User: The target is a DUF2513 domain-containing protein from Thalassospira: MQRDVDLIRSLMLEIEGGRADFVCLSSEECEILGIEDTGLSQDRARQLSHHIQLLSERNLVMFVRTGTHWHVERILWDGHDFLDSVRNEEVWNKTRAGVRKAGVFTFDFLVDVAKGFAKTQLEKHTGIELSK

The starting design is a 93-residue minibinder: SEKFAEEVTYVMQLMHDYVLAKLIIAAKTSDKAREAAEMLMKLRPEDVDANNEEDVDEFFDAAIEILEDFPDLKKTAQSAHKHVKKLFAEANN

Predicted starting complex, target first:
């Protein structure tokens, strides 16, 4: 299952906005359990679970996991750095294009590209060369 | 069959995981939820003979009893049980 960078960003924005609980179940599973329908296909529920697990593995968010339920404990330092780098839509669009052109996705590369675009915009505006 | 048993076990695990997650979250502020979670952890789907309808019925009946004080979770266990009963009915046709 491939990494979806747009899904990663949208999940982080949702968590920053206060979403604390993720139930990674399909509509069919919700019907079996008699619970509120998530509206997800099985493939989309699996995709969601996989991407939430990536946020945990990369130390963006601390979760408490029980089965298919992921409860957000808090956003970690690297999660805040990611959000700061990609919250701006113009920076994000340029970042996504740069990552696609390079043909390589890693989380560190994505963050570095985002920071580079932000630094470049500031240098253009002020004429000041910034250090790393 | 092996595929039928896998499907029944899947439903038991699906219900068990969902209900246990809700109880663990509630256990932060409820002794009743903590006690129910502890009891539910001892009721393991993998220990059930999924081809034996009586054993599966006993599993769901035990879960429903554990969930007596949690009506929404009890309904979830009943809904999953109803689904499994349909699977057994279809297999016997």
């Amino acid at each position: 299952m491939q990494r979806d960078v747009d899904l990663i960003r949208s999940l982080m924005l949702e968590i920053e906005g206060g979403r604390a609980d993720f139930v990674c179940l399909s509509s069919e599973e919700c019907e079996i359990l008699g619970i509120e329908d998530t509206g997800l296909s099985q493939d989309r529920a699996r995709q969601l679970s996989h991407h939430i697990q990536l946020l945990s593995e990369r130390n963006l968010v601390m979760f408490v996991r029980t089965g298919t339920h992921w409860h957000v404990e808090r956003i970690l330092w690297d999660g805040h750095d990611f959000l700061d780098s990609v919250r701006n839509e113009e920076v994000w669009n340029k970042t996504r294009a740069g990552v696609r052109k390079a043909g390589v996705f890693t989380f560190d590369f994505l963050v570095d590209v985002a920071k580079g675009f932000a630094k470049t915009q500031l240098e253009k505006h002020t004429g000041i060369e910034l250090s790393k | 069959s092996e595929k039928f048993a896998e499907e029944v076990t899947y439903v038991m695990q699906l219900m068990h995981d969902y209900v246990l997650a809700k109880l663990i979250i509630a256990a932060k502020t409820s002794d009743k939820a903590r006690e129910a979670a502890e009891m539910l952890m001892k009721l393991r789907p993998e220990d059930v003979d999924a081809n034996n309808e009586e054993d599966v019925d006993e599993f769901f009946d035990a879960a429903i009893e554990i969930l007596e004080d949690f009506p929404d979770l009890k309904k979830t266990a009943q809904s999953a049980h109803k689904h499994v009963k349909k699977l057994f009915a279809e297999a016997n046709n």

How does it sit on the target?

Reply: It uses helices 1 and 4. Along helix 1, binder Y10 hydrogen-bonds to target E29, while L14 and Y18 cover a mostly hydrophobic patch around target L33. Binder D17, A21 and I25 face the target's T66–H69 turn, and K28 forms a salt bridge with target E73. On helix 4, binder T76, S79, A80 and H83 meet target I32–G34, partly through its backbone. Every structure and binding effect here comes from computation rather than experiment.

User: Binder V11, in helix 1, only grazes target I32. In which direction does V11Y push predicted binding?

Reply: Nowhere; it stays about level. The tyrosine rests more fully against target I32, but that extra contact seems to be worth little. V11 stays.

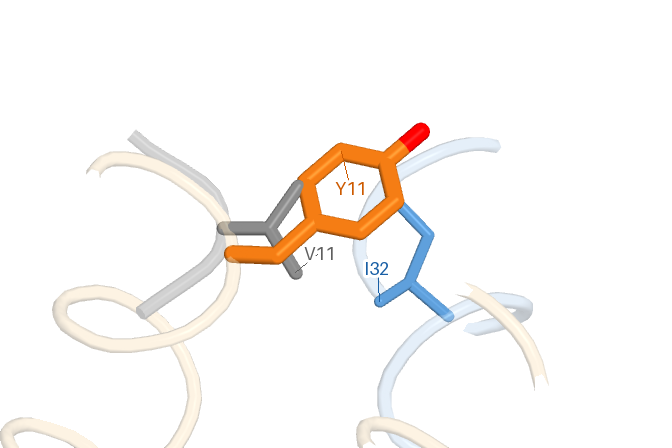
V11Y beside target I32, with the old side chain gray, the new one orange and target residues blue. In every panel, a dashed line is a polar contact in that particular model; the description keeps to bonds found in a majority of the models.

User: Binder A63 and L67, in helix 3, make no lasting contact with the target. Should A63V with L67A be considered a gain-of-binding variant?

Reply: No, predicted binding is neutral. Neither new residue reaches the target. Binder M15 picks up target L33 while binder L14 loses target I32, perhaps an even trade. Neither mutation is kept.

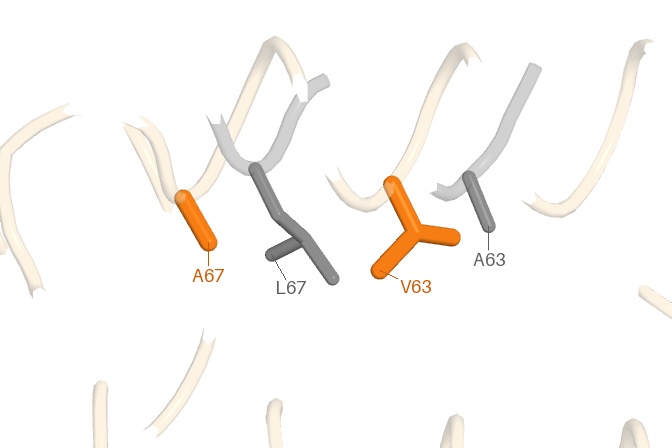
A63V and L67A, with no target residue near enough to draw.

User: Binder I25, in helix 1, leans on target H69. Rate I25Q as positive, negative, or null for predicted affinity.

Reply: Null, most likely. The glutamine gives up target H69 and just brushes target D21, suggesting that the isoleucine's contact contributes little. I25 stays.

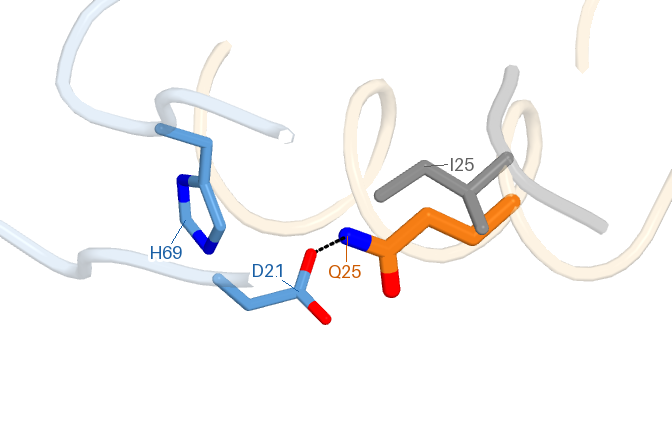
I25Q with target D21 and H69.

User: In helix 1, binder L14 sits against target E29, I32 and L33, and binder A21 against target T66 and H69. Which way does L14S with A21K push binding?

Reply: Sharply downward, in the prediction. The binder can no longer be placed reliably, so there are no new contacts to read. Serine may strip cover from the hydrophobic patch, and lysine may put a charge where it is poorly solvated, but their effects cannot be separated. Both are dropped.

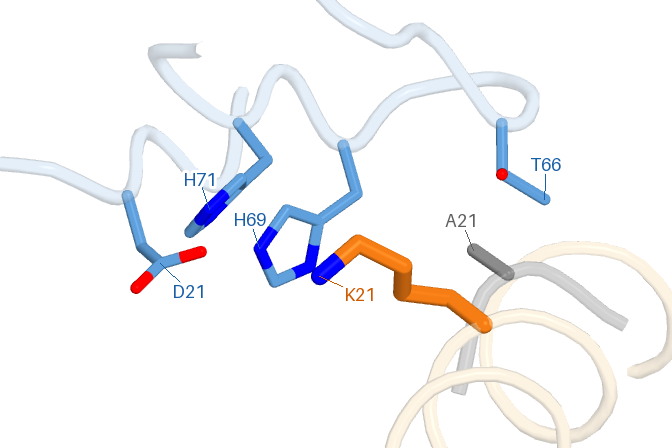
A21K with target D21, T66, H69 and H71.

User: Binder I24, in helix 1, lightly touches target T66. Does I24E count as a gain-of-binding variant?

Reply: No, modelled binding is about the same. The glutamate hydrogen-bonds to target T66, which may only repay the cost of taking a charged group partly out of water. I24 stays.

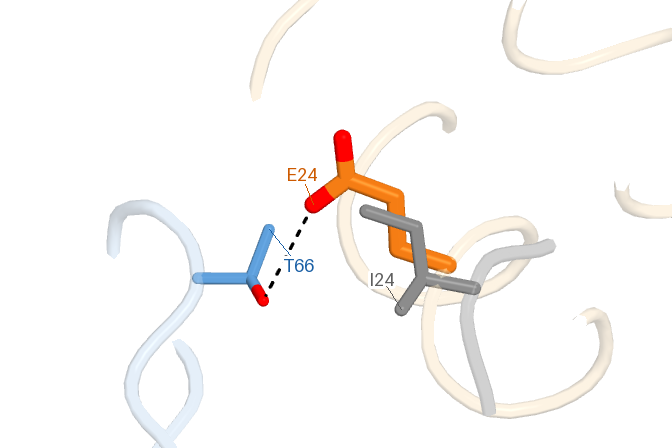
I24E beside target T66.

User: Binder S79, in helix 4, hydrogen-bonds to the backbone of target I32 and G34 and contacts L33. Is S79L positive, negative, or null for affinity?

Reply: Null is the prediction. Leucine lacks the hydroxyl and only skims those three residues, and the backbone hydrogen bond between binder A80 and target I32 also disappears. These bonds appear dispensable. The serine stays.

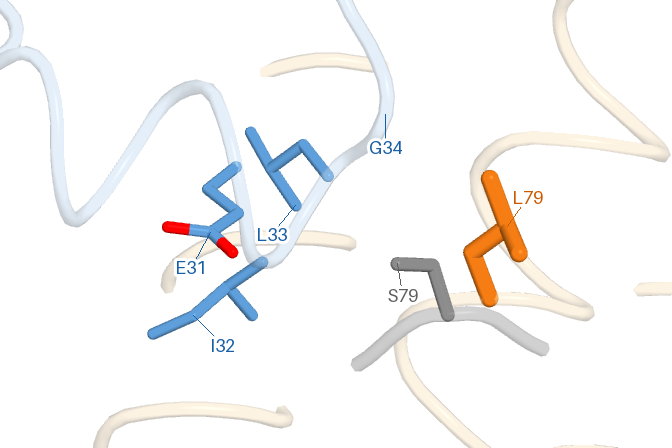
S79L with target E31, I32, L33 and G34.

User: And in which direction does S79F, replacing that same hydrogen-bonding serine, push binding?

Reply: Predicted binding stays put. The ring lies against target L33 and G34, while the serine's hydrogen bonds go, along with those from binder T76 and A80 to the target backbone. Nonpolar contact may offset the loss. It is not kept.

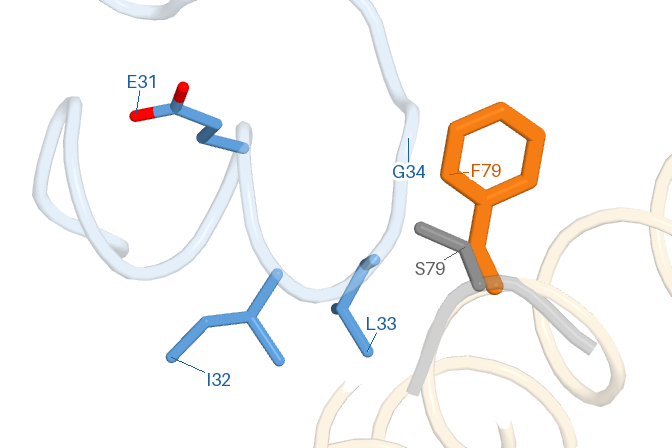
S79F with target E31, I32, L33 and G34.

User: Binder Y10, in helix 1, lies against target E29 and hydrogen-bonds to it; binder M41, in helix 2, has no stable target contact. Is Y10H with M41K a gain-of-binding variant?

Reply: Yes, it is predicted to gain binding, and it becomes the working design. H10 keeps the hydrogen bond without the tyrosine's packing, K41 stays off the interface, and binder L14 loses target I32. These contacts don't explain the gain, and neither mutation can be credited alone.

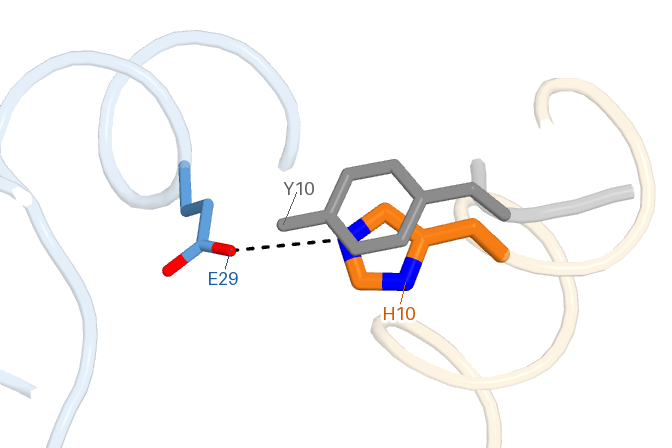
Y10H beside target E29.

User: Binder L14 now contacts target E29 and L33. How would you rate L14I for affinity?

Reply: Positive, by the prediction, so I14 joins the working design. It keeps both contacts and adds target L25. Binder M15 gains target L33 and binder D17 gains target T66, though binder T76 loses its hydrogen bond. Branching nearer the backbone may seat helix 1 a little differently, though that is a tentative reading.

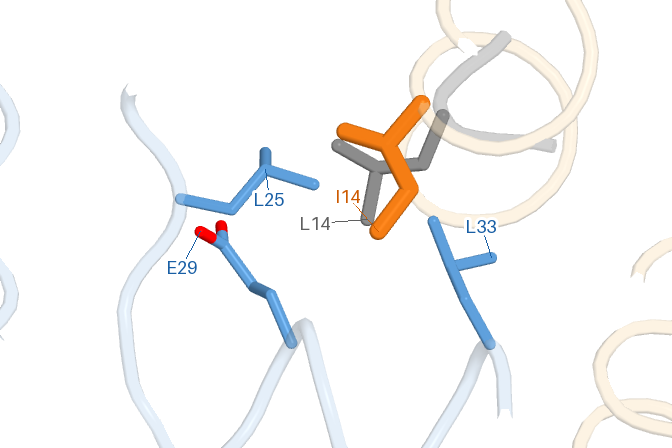
L14I with target L25, E29 and L33.

User: Binder A21 offers only a methyl group to target T66 and H69. Which way does A21M push binding?

Reply: Upward, in the prediction, and M21 is carried forward. The methionine spreads across target V64, R65, T66, H69, W70 and H71, and a backbone hydrogen bond appears between binder D17 and target T66. A long, flexible, nonpolar side chain probably fills space that alanine leaves empty along these two strands.

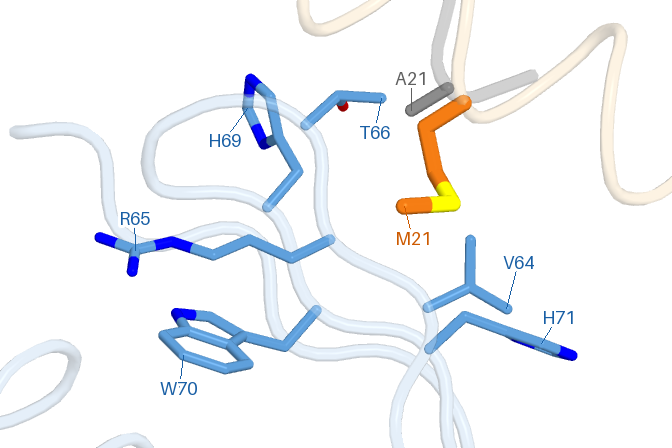
A21M with target V64, R65, T66, H69, W70 and H71.

User: With binder M21 spanning those strands, binder I25 now rests on target H71. Should M21V with I25K be considered a gain-of-binding variant?

Reply: No, it is predicted to lose a great deal of binding. V21 reaches only target T66 and H69. K25 forms a salt bridge with target D21 and binder T76 regains its hydrogen bond, but binder D17 loses its bond to target T66, binder Y18 leaves target V23, and binder K28's salt bridge breaks. Valine's short reach is a plausible cause, though the lysine may share the blame. Both are dropped.

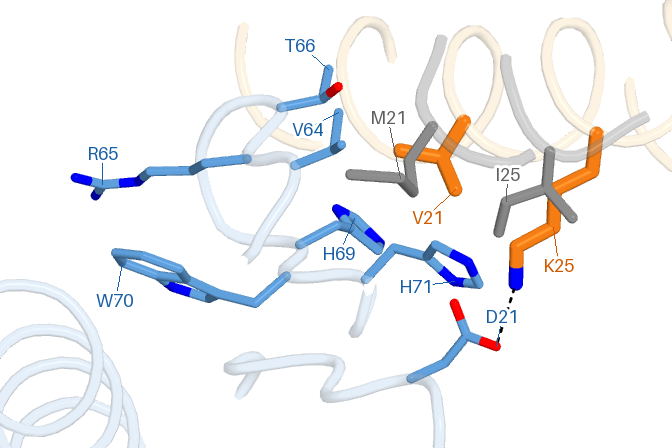
M21V and I25K with target D21, V64, R65, T66, H69, W70 and H71.

User: Binder I14 touches target L25, E29 and L33. Rate the reversion I14L for affinity.

Reply: Null, most likely, in the prediction. Leucine loses target L25 and binder M15 loses target L33, while binder I24 gains target V64 and binder T76 recovers its hydrogen bond. With M21 present, either isomer seems to serve, so isoleucine's earlier advantage may depend on context. I14 stays.

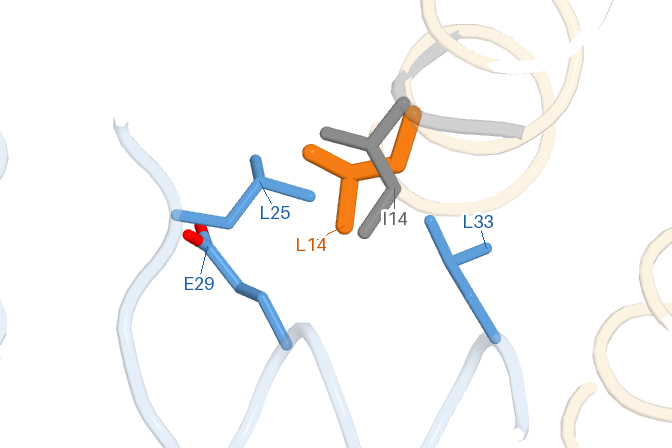
I14L with target L25, E29 and L33.

User: Binder Y18 lies against target V23, L33, I35 and H69, and binder A80, in helix 4, grazes target I32 and L33. Where does Y18F with A80V push binding?

Reply: Nowhere much, as modelled. F18 keeps the same partners, suggesting that the ring matters more than the hydroxyl. V80 sits more snugly on target I32 and L33, but binder M15 and S79 lose target L33. Neither mutation is kept.

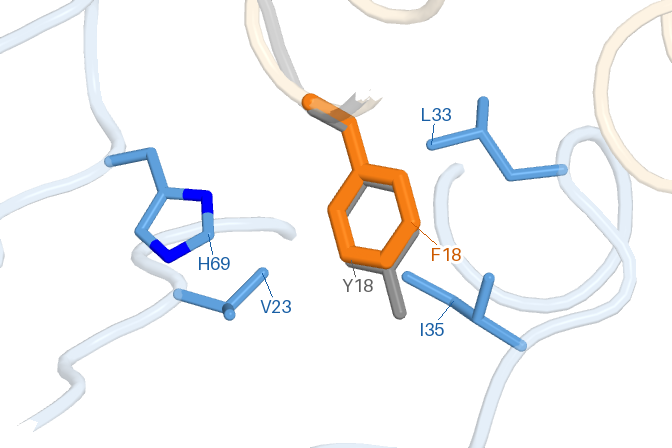
Y18F with target V23, L33, I35 and H69.

User: Binder S79 still bonds to the backbone of target I32 and G34 and touches L33. Is S79T a gain-of-binding variant?

Reply: No, it is expected to be neutral. Despite its hydroxyl, threonine retains only the contact with target L33, another sign that those hydrogen bonds add little. S79 stays.

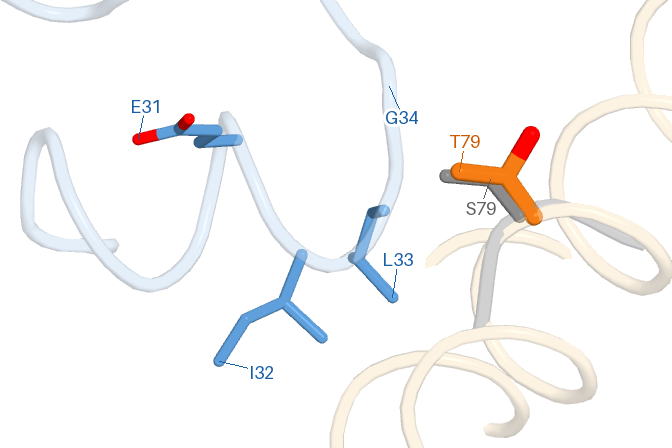
S79T with target E31, I32, L33 and G34.

User: Binder I24 now brushes target V64 and T66. Rate I24E for affinity in the present working design.

Reply: Strongly negative, the prediction says, so I24 stays. This time the glutamate finds no lasting partner, and the backbone hydrogen bond between binder D17 and target T66 is lost. An unpaired charge may disturb the fit around binder M21, though the contacts only partly explain so large a drop. A mutation that is neutral in one background can be costly in another.

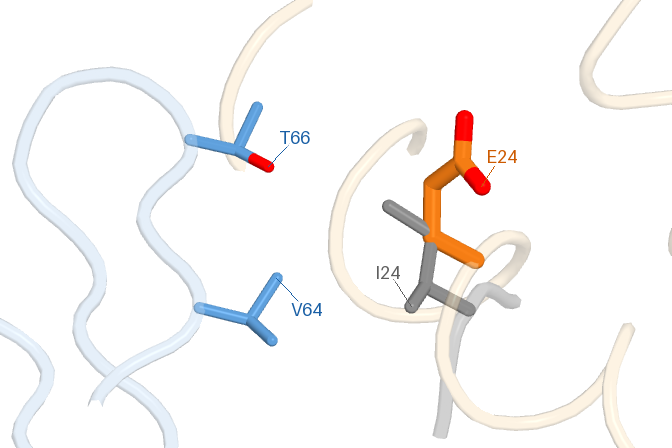
I24E with target V64 and T66.

User: Binder I25 rests on target H71. In which direction does I25V push binding?

Reply: Predicted binding holds steady. Valine keeps the contact with target H71, so isoleucine's extra carbon seems unnecessary. The working design is unchanged.

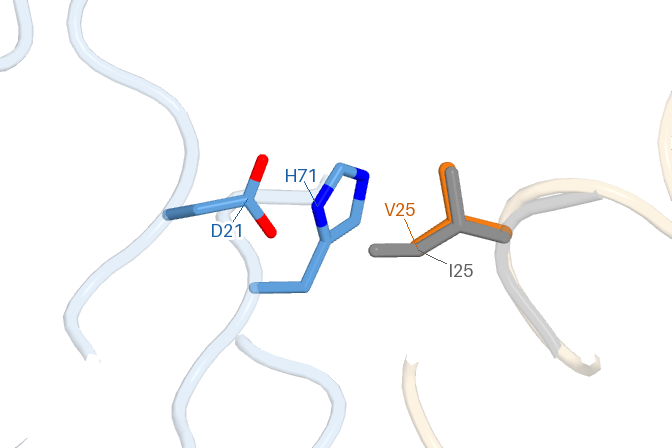
I25V with target D21 and H71.

User: Which design is best overall, and what does this target want from a binder?

Reply: The best carries Y10H, L14I, A21M and M41K. It is predicted to bind far better than the start, with a confidently modelled interface: SEKFAEEVTHVMQIMHDYVLMKLIIAAKTSDKAREAAEMLKKLRPEDVDANNEEDVDEFFDAAIEILEDFPDLKKTAQSAHKHVKKLFAEANN

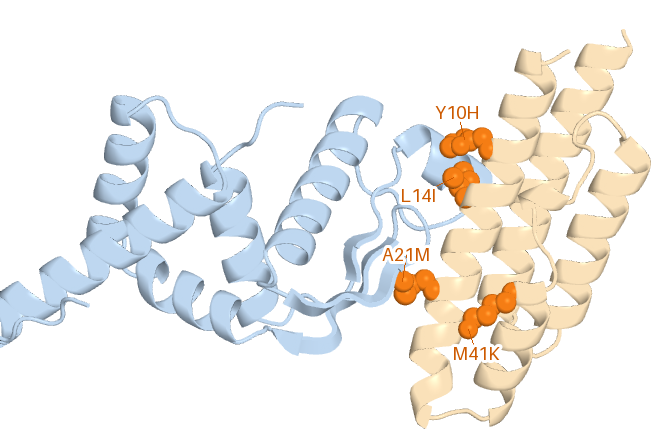
The final complex, with the target pale blue, the binder pale orange and side chains that differ from the start as orange spheres.

The predictions favor a largely nonpolar face on binder helix 1. Position 21 suits a long, flexible side chain such as methionine, reaching from target V64 to H71. Position 14 suits isoleucine or leucine against target L33, and an aromatic ring at 18 covers target V23, L33, I35 and H69. Polar contacts flank this core: binder H10 with target E29, binder D17 with target T66, and binder K28 with target E73. Their individual worth is untested.

Binder position 79 is tolerant, and 25 accepts valine or glutamine, while extra bulk at 11 brings no predicted gain. The predictions argue against glutamate at 24 once the strands are covered, and against paired changes that shrink a core residue while adding a lysine, as L14S with A21K and M21V with I25K do.